Designing a minibinder for a bacterial MPN domain-containing protein

Target, the MPN domain-containing protein: MSIMRLPSGLRVGVQLVRQGKAKYGISITNPGEVLKLLVCLQKQDREHFLTIHLDSRNQILGMETVSIGSLNYSIVHPRECFKASLLLNAASMILVHNHPSGSLEPSEEDVSLTKRMIQAGRLLGIEVLDHVIISGDGYMSFKEKQMMSA

Starting binder: STEAEDEAEFQRDLAAIRAARTPEEMRALAVDIKRRVGERLKRNLPKNNRRLTQEKASALLDAMINAFV

Backbone model:
């Protein structure tokens, strides 16, 4: 499965279902479930940026690591993030990254990227449901903080 | 041939992307492209045909994003 990738150094059992045809599996309906799925990100010493691709029933179709290391937002770009969603025929996507520092505060770049991703998702008919920041202190959800406006 | 048909379809999709004038037109095209790519990738394609399908889908995505994002 060329679309699904596990981040380097992660030891998470990520459920990969058949491309474009999820019969059942892990569904995600709130950001706490994202943390439970990706608890391994709480202890990573580098920033990982991931996309989770969902069907219309919020079941995971696949997950892709887009970047590892200091986030470079010229590399984390809508065209790189939406490739897997297009190939999986996903209905929606969740953005996830971790802060090794422990901070849950989004940077200005995080906010700007999220707005661009929301706009691209509206264009492509692949809704960006949330952006979740994970750290040793827990998680921060853009949706819970009402920051999903673009 | 199916390869020639696939290439012609790809060129038509590129032309339609270039012709779209509103975000609404682009979304309708994107939804249709996404559906057709998904249907093709459900098939048990030879490895090279699968790779080419993915490459063309990525090129269409780039074109759509460059036009409106």
């Amino acid at each position: 499965m060329s679309i699904m990738r596990l981040p380097s150094g992660l030891r998470v059992g990520v459920q990969l279902v058949r491309q474009g045809k999820a019969k059942y599996g892990i569904s995600i309906t709130n950001p706490g479930e994202v943390l439970k799925l990706l608890v391994c990100l709480q202890k990573q010493d580098r920033e990982h940026f991931l996309t989770i691709h969902l069907d219309s029933r919020n079941q995971i179709l696949g997950m892709e690591t887009v970047s590892i290391g200091s986030l470079n937002y010229s590399i984390v770009h809508p065209r790189e993030c939406f490739k897997a969603s297009l190939l999986l025929n996903a209905a929606s996507m969740i953005l996830v990254h971790n802060h090794p520092s422990g901070s849950l505060e989004p940077s200005e770049e995080d906010v700007s990227l999220t707005k661009r991703m929301i706009q691209a998702g509206r264009l492509l008919g692949i809704e960006v449901l949330d952006h979740v920041i994970i750290s040793g202190d827990g998680y921060m959800s853009f949706k819970e903080k009402q920051m999903m406006s673009a | 041939s199916t390869e020639a048909e696939d290439e012609a379809e790809f060129q038509r999709d590129l032309a339609a992307i270039r012709a779209a004038r509103t975000p609404e037109e682009m979304r309708a095209l994107a939804v249709d492209i996404k559906r057709r790519v998904g249907e093709r990738l459900k098939r048990n394609l030879p490895k090279n045909n699968r790779r080419l399908t993915q490459e063309k889908a990525s090129a269409l995505l780039d074109a759509m994003i460059n036009a409106f994002v």

All structures and binding changes here are computed predictions, not measurements.

How does Lys34→Glu look for binding, compared with the starting binder?

Prediction: Poor; modelled binding deteriorates sharply. The binder's Lys34, in helix 2, lies against target Leu86, Asn89 and Ile126 and hydrogen-bonds to the backbone of Ala90. The variant has no reliable pose. Glutamate is shorter and cannot donate a hydrogen bond to a backbone carbonyl, which probably matters here. The starting binder remains the parent sequence, the best design so far.

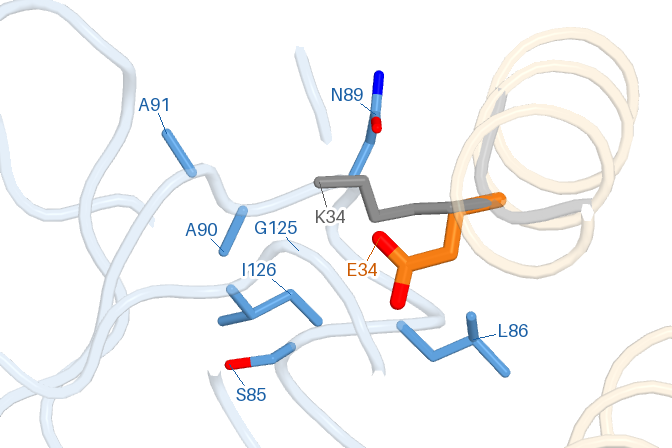
Lys34→Glu overlaid on the parent's pose near target Leu86, Asn89 and Ala90, with the old side chain gray, the new one orange and target residues blue. Throughout, dashed lines are the polar contacts of just the one model drawn; a bond that most other predictions lack is treated as absent in the text.

Can the Leu61→Lys variant out-bind the parent sequence?

Prediction: No, it is expected to fall far short. Leu61, in binder helix 3, nestles among target Arg79, Phe82, Lys83 and Leu124. Lysine would bring a positive charge into a greasy site flanked by positive residues, a likely reason that no dependable complex emerges.

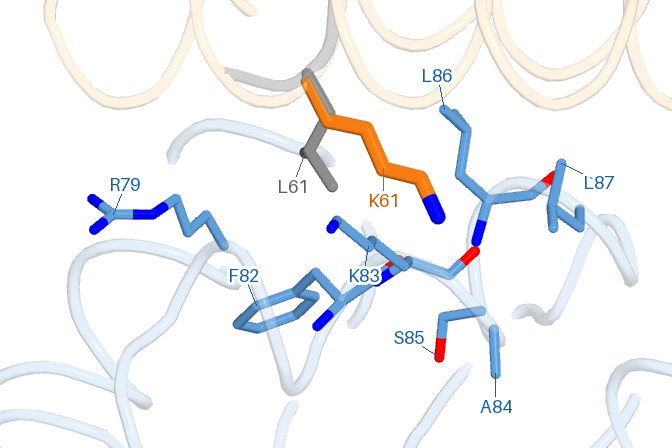
Leu61→Lys overlaid on the parent's pose near target Arg79, Phe82 and Lys83.

What is the effect of Arg27→Glu on binding?

Prediction: Negative, with a large computed loss. The binder's Arg27, in helix 2, touches target Arg122, Leu123 and Gly125 and hydrogen-bonds to the Arg122 backbone. The variant cannot be placed with confidence. An acid might seem a good partner for Arg122, but the existing bond is to backbone, and glutamate presumably cannot replace arginine as its donor.

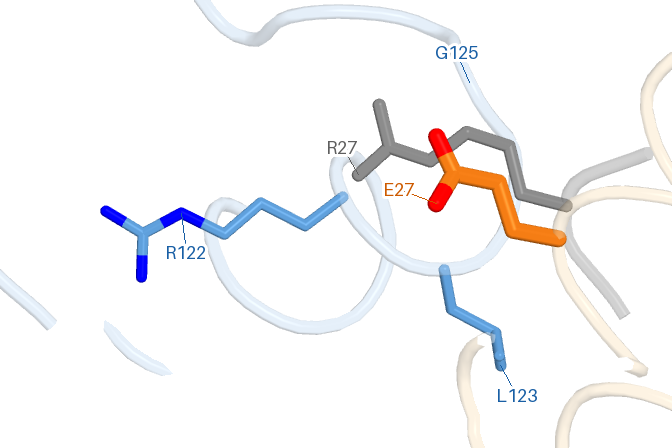
Arg27→Glu with target Arg122, Leu123 and Gly125.

Imagine a binder that differs from the parent sequence only by Ile65→Asn. How would its affinity compare?

Prediction: Much lower modelled affinity. Ile65, in binder helix 3, rests on target Pro78, Arg79 and Leu124. With asparagine the pose becomes uncertain, plausibly because a polar amide is a poor cover for this largely nonpolar surface.

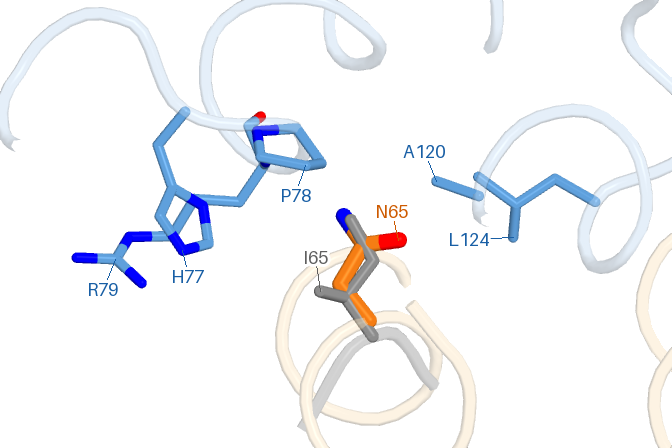
Ile65→Asn overlaid on the parent's pose near target Pro78, Arg79 and Leu124.

Could you check whether the Ile65→Leu version is a better binder than the parent sequence?

Prediction: Yes, it is expected to be the better binder. Leucine meets the same target residues, Pro78, Arg79 and Leu124, while the binder's Lys34 gains a hydrogen bond to target Asn89. Leucine keeps the hydrophobic character that asparagine lacks, and its shape may sit more comfortably in the helix than isoleucine's. This variant becomes the parent sequence.

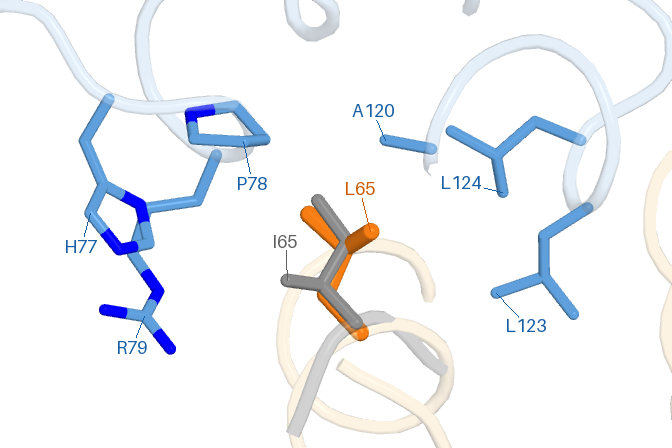
Ile65→Leu with target Pro78, Arg79 and Leu124.

How does Gln54→Trp look for binding?

Prediction: Poor; computed binding drops steeply. Gln54, in binder helix 3, touches target Leu87. Tryptophan keeps that contact and reaches target Lys83, but the binder's Lys34 loses its bond to target Asn89. The bulky ring may nudge the binder out of its preferred seating.

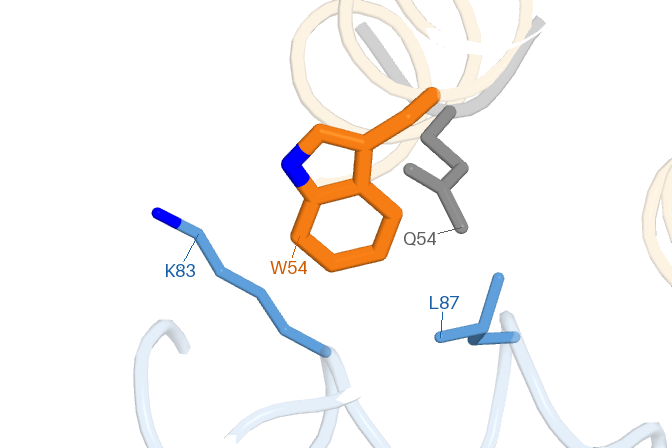
Gln54→Trp with target Lys83 and Leu87.

Can the Gln54→Arg variant out-bind the parent sequence?

Prediction: No, modelled binding roughly ties. Arginine lies against target Leu87 as glutamine does, although the binder's Arg27 loses contact with target Leu123. A flexible side chain with a polar tip seems acceptable here. The parent sequence keeps Gln54.

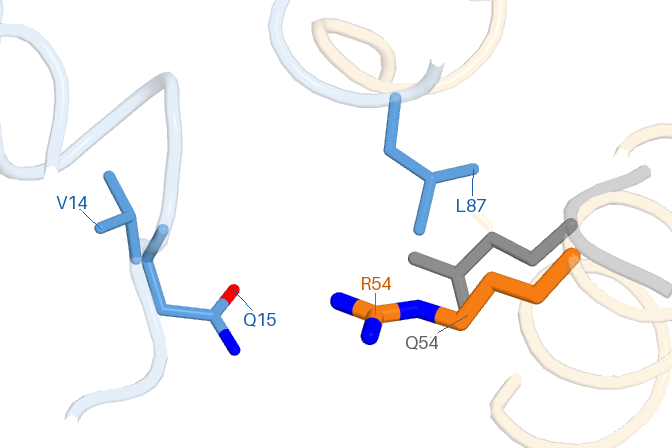
Gln54→Arg with target Val14, Gln15 and Leu87.

What does Leu61→Ser do to binding?

Prediction: Negative, and the expected loss is large. No trustworthy pose is found. Serine is too small and polar to replace leucine against target Arg79, Phe82, Lys83 and Leu124. Since serine is uncharged, the loss of hydrophobic packing may be a problem it shares with lysine.

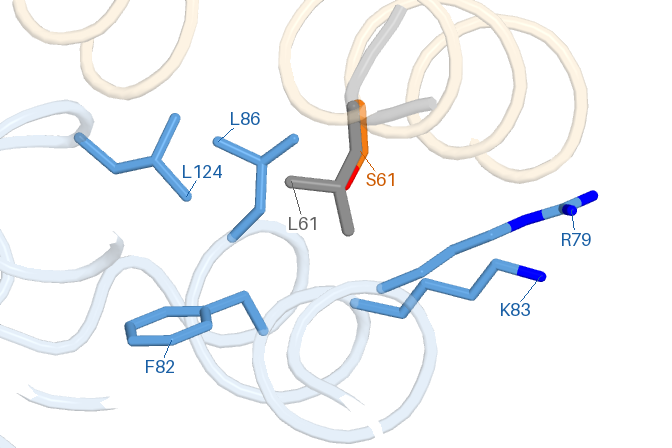
Leu61→Ser with target Arg79, Phe82, Lys83 and Leu124.

Suppose Lys34→Arg is the only change to the parent sequence. How would affinity compare?

Prediction: Lower computed affinity. Arginine preserves the packing on target Leu86, Asn89 and Ile126 and the hydrogen bonds to Asn89 and the Ala90 backbone. It even adds bonds to the backbone of Leu124 and Gly125, so the contacts do not explain the decline. Positive charge appears to help, given the larger loss with glutamate, but lysine may fit the space best and is retained.

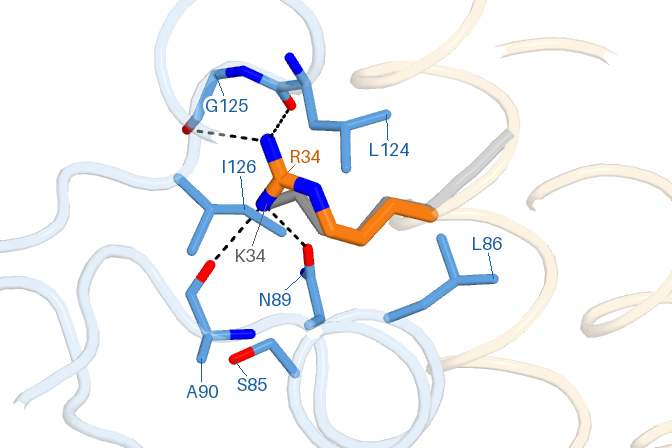
Lys34→Arg with target Asn89, Ala90, Leu124 and Gly125.

I would be grateful for a check: is the Met26→Glu version a better binder than the parent sequence?

Prediction: No, it is modelled as a far poorer binder. Met26, in binder helix 2, leans on target Leu123, and the variant yields no convincing pose. Placing a carboxylate against leucine probably trades a favorable nonpolar contact for the cost of shielding a charge from water.

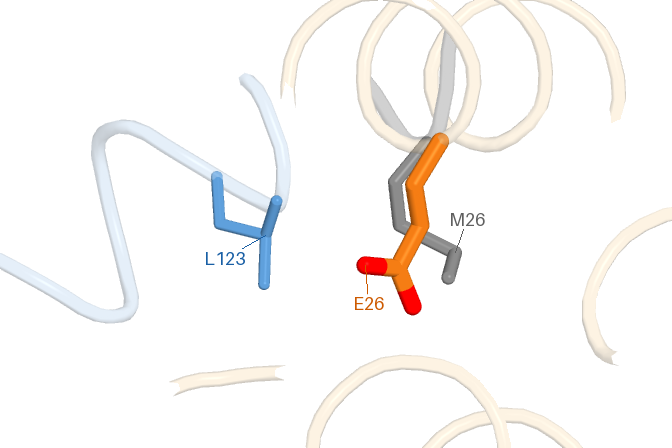
Met26→Glu with target Leu123.

How does Leu61→Arg look for binding?

Prediction: Poor; expected binding deteriorates greatly. Again the binder has no reliable placement. Arginine's long stem evidently does not stand in for leucine against target Phe82 and Leu124, and its charge may be repelled by Arg79 and Lys83. Together with lysine and serine, it suggests that this position needs a nonpolar side chain.

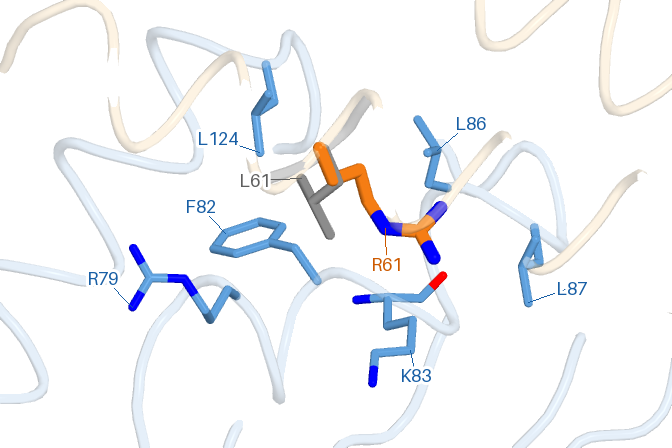
Leu61→Arg overlaid on the parent's pose near target Arg79, Phe82, Lys83 and Leu124.

Can the Val69→Leu variant out-bind the parent sequence?

Prediction: Yes, its computed binding is stronger. Val69, the binder's last residue, just past helix 3, only grazes target Leu123. Leucine settles against Gln119, Ala120 and Leu123. Elsewhere, binder Ala57, Ser58 and Leu65 gain contacts with target Leu87, Arg79 and Ala120, respectively. The longer side chain seems to anchor the chain's end and help seat the helix. This variant is the new parent sequence.

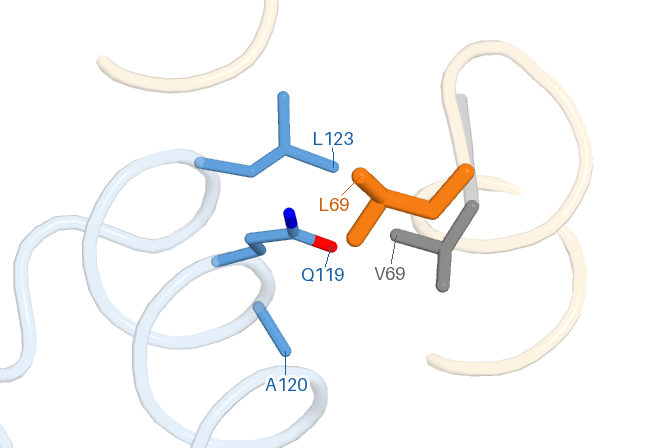
Val69→Leu with target Gln119, Ala120 and Leu123.

What is the effect of Gln54→Leu on binding?

Prediction: Negative, by a wide modelled margin. In the current parent sequence, Gln54 touches target Val14, whereas leucine contacts Pro7 and Leu87. Binder Arg27 gains a hydrogen bond to the target's Arg122 backbone, but binder Ala57 and Ser58 lose their contacts with target Leu87 and Arg79. Both leucine and tryptophan fare badly where arginine is tolerated, suggesting that a hydrophobic group here draws helix 3 into a less favorable position.

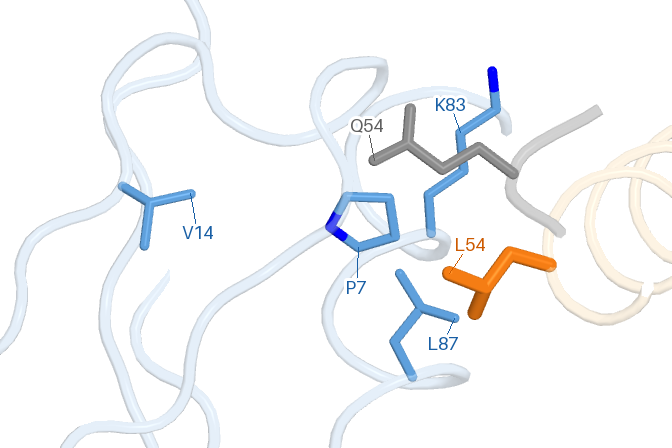
Gln54→Leu with target Pro7, Val14 and Leu87.

Picture the parent sequence with only Thr53→Ser changed. How would its affinity compare?

Prediction: Comparable, with computed affinity roughly unchanged. Either residue at this helix 3 position merely brushes target Leu87, so threonine's extra methyl group probably contributes little. The binder's Arg27 gains a hydrogen bond to the target's Arg122 backbone without evident benefit. Thr53 stays.

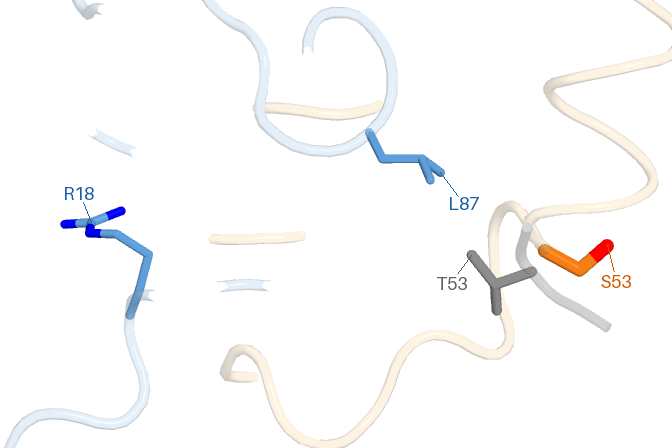
Thr53→Ser with target Arg18 and Leu87.

Would you check whether the Leu41→Phe version is a better binder than the parent sequence?

Prediction: Yes, it is expected to bind better. Leu41, in binder helix 2, contacts target Val17 and Leu88; phenylalanine lies against Val14 and Leu87 instead. Both sets of partners are nonpolar, so the gain may come from the broad ring covering this patch more snugly. The change is carried into the parent sequence.

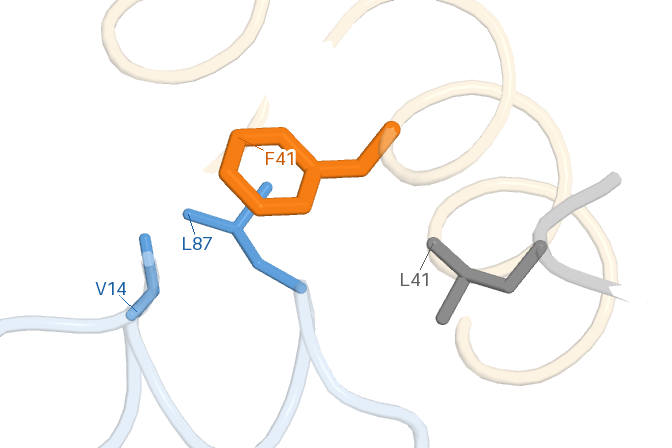
Leu41→Phe near target Val14 and Leu87, with the previous binder overlaid on the new pose.

How does Gly38→Ser look for binding?

Prediction: Unremarkable, with modelled binding about the same. Gly38, in binder helix 2, has only glancing contact with target Leu86 and Leu87. Serine hydrogen-bonds to the Leu87 backbone and touches Asn89. However, binder Lys34 loses its bond to target Asn89, and binder Val37 its contact with target Leu87, so gains and losses may cancel. Gly38 stays.

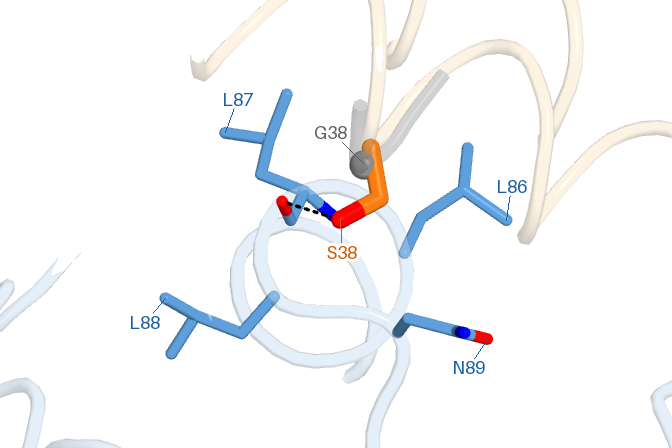
Gly38→Ser with target Leu86, Leu87 and Asn89.

The best design overall carries Leu41→Phe + Ile65→Leu + Val69→Leu. It has a confidently modelled interface and is predicted to bind far better than the starting binder.

Final binder: STEAEDEAEFQRDLAAIRAARTPEEMRALAVDIKRRVGERFKRNLPKNNRRLTQEKASALLDAMLNAFL

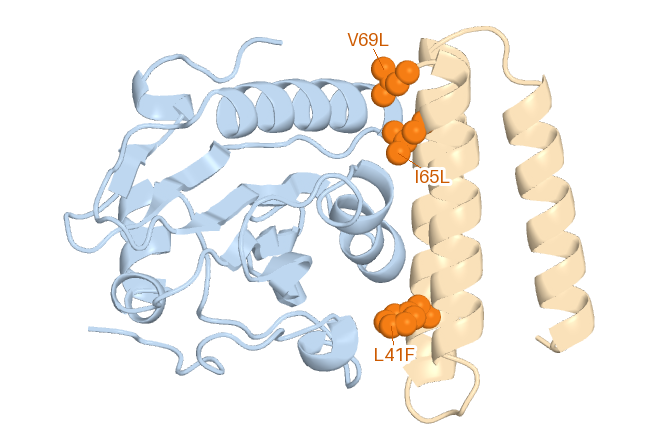
The whole final complex, with the target pale blue, the binder pale orange and the side chains that differ from the start as orange spheres.

What does this target want from a binder?

The predictions favor a mostly hydrophobic face on helices 2 and 3. Binder Leu61 covers target Phe82, Lys83, Leu86 and Leu124, and Leu65 covers Pro78, Arg79, Ala120 and Leu124. Binder Met26 and Leu69 meet target Leu123, while Phe41 covers target Val14 and Leu87. Leucine is preferred to isoleucine at 65 and to valine at 69, and phenylalanine to leucine at 41.

Among the binder's polar residues, the predictions favor lysine at 34, bonding to target Asn89 and the Ala90 backbone, and arginine over glutamate at 27, although its backbone bond comes and goes. Binder Asp62 forms a salt bridge with target Arg79 in the final model, but its importance is untested. Position 54 suits glutamine or arginine, and serine makes little difference at 38 or 53.

The predictions argue against glutamate at binder positions 26, 27 and 34, polar or charged side chains at 61 and 65, and leucine or tryptophan at 54. Extra hydrogen bonds alone are no sign of progress: Arg34 and Ser38 both add some without improving predicted binding.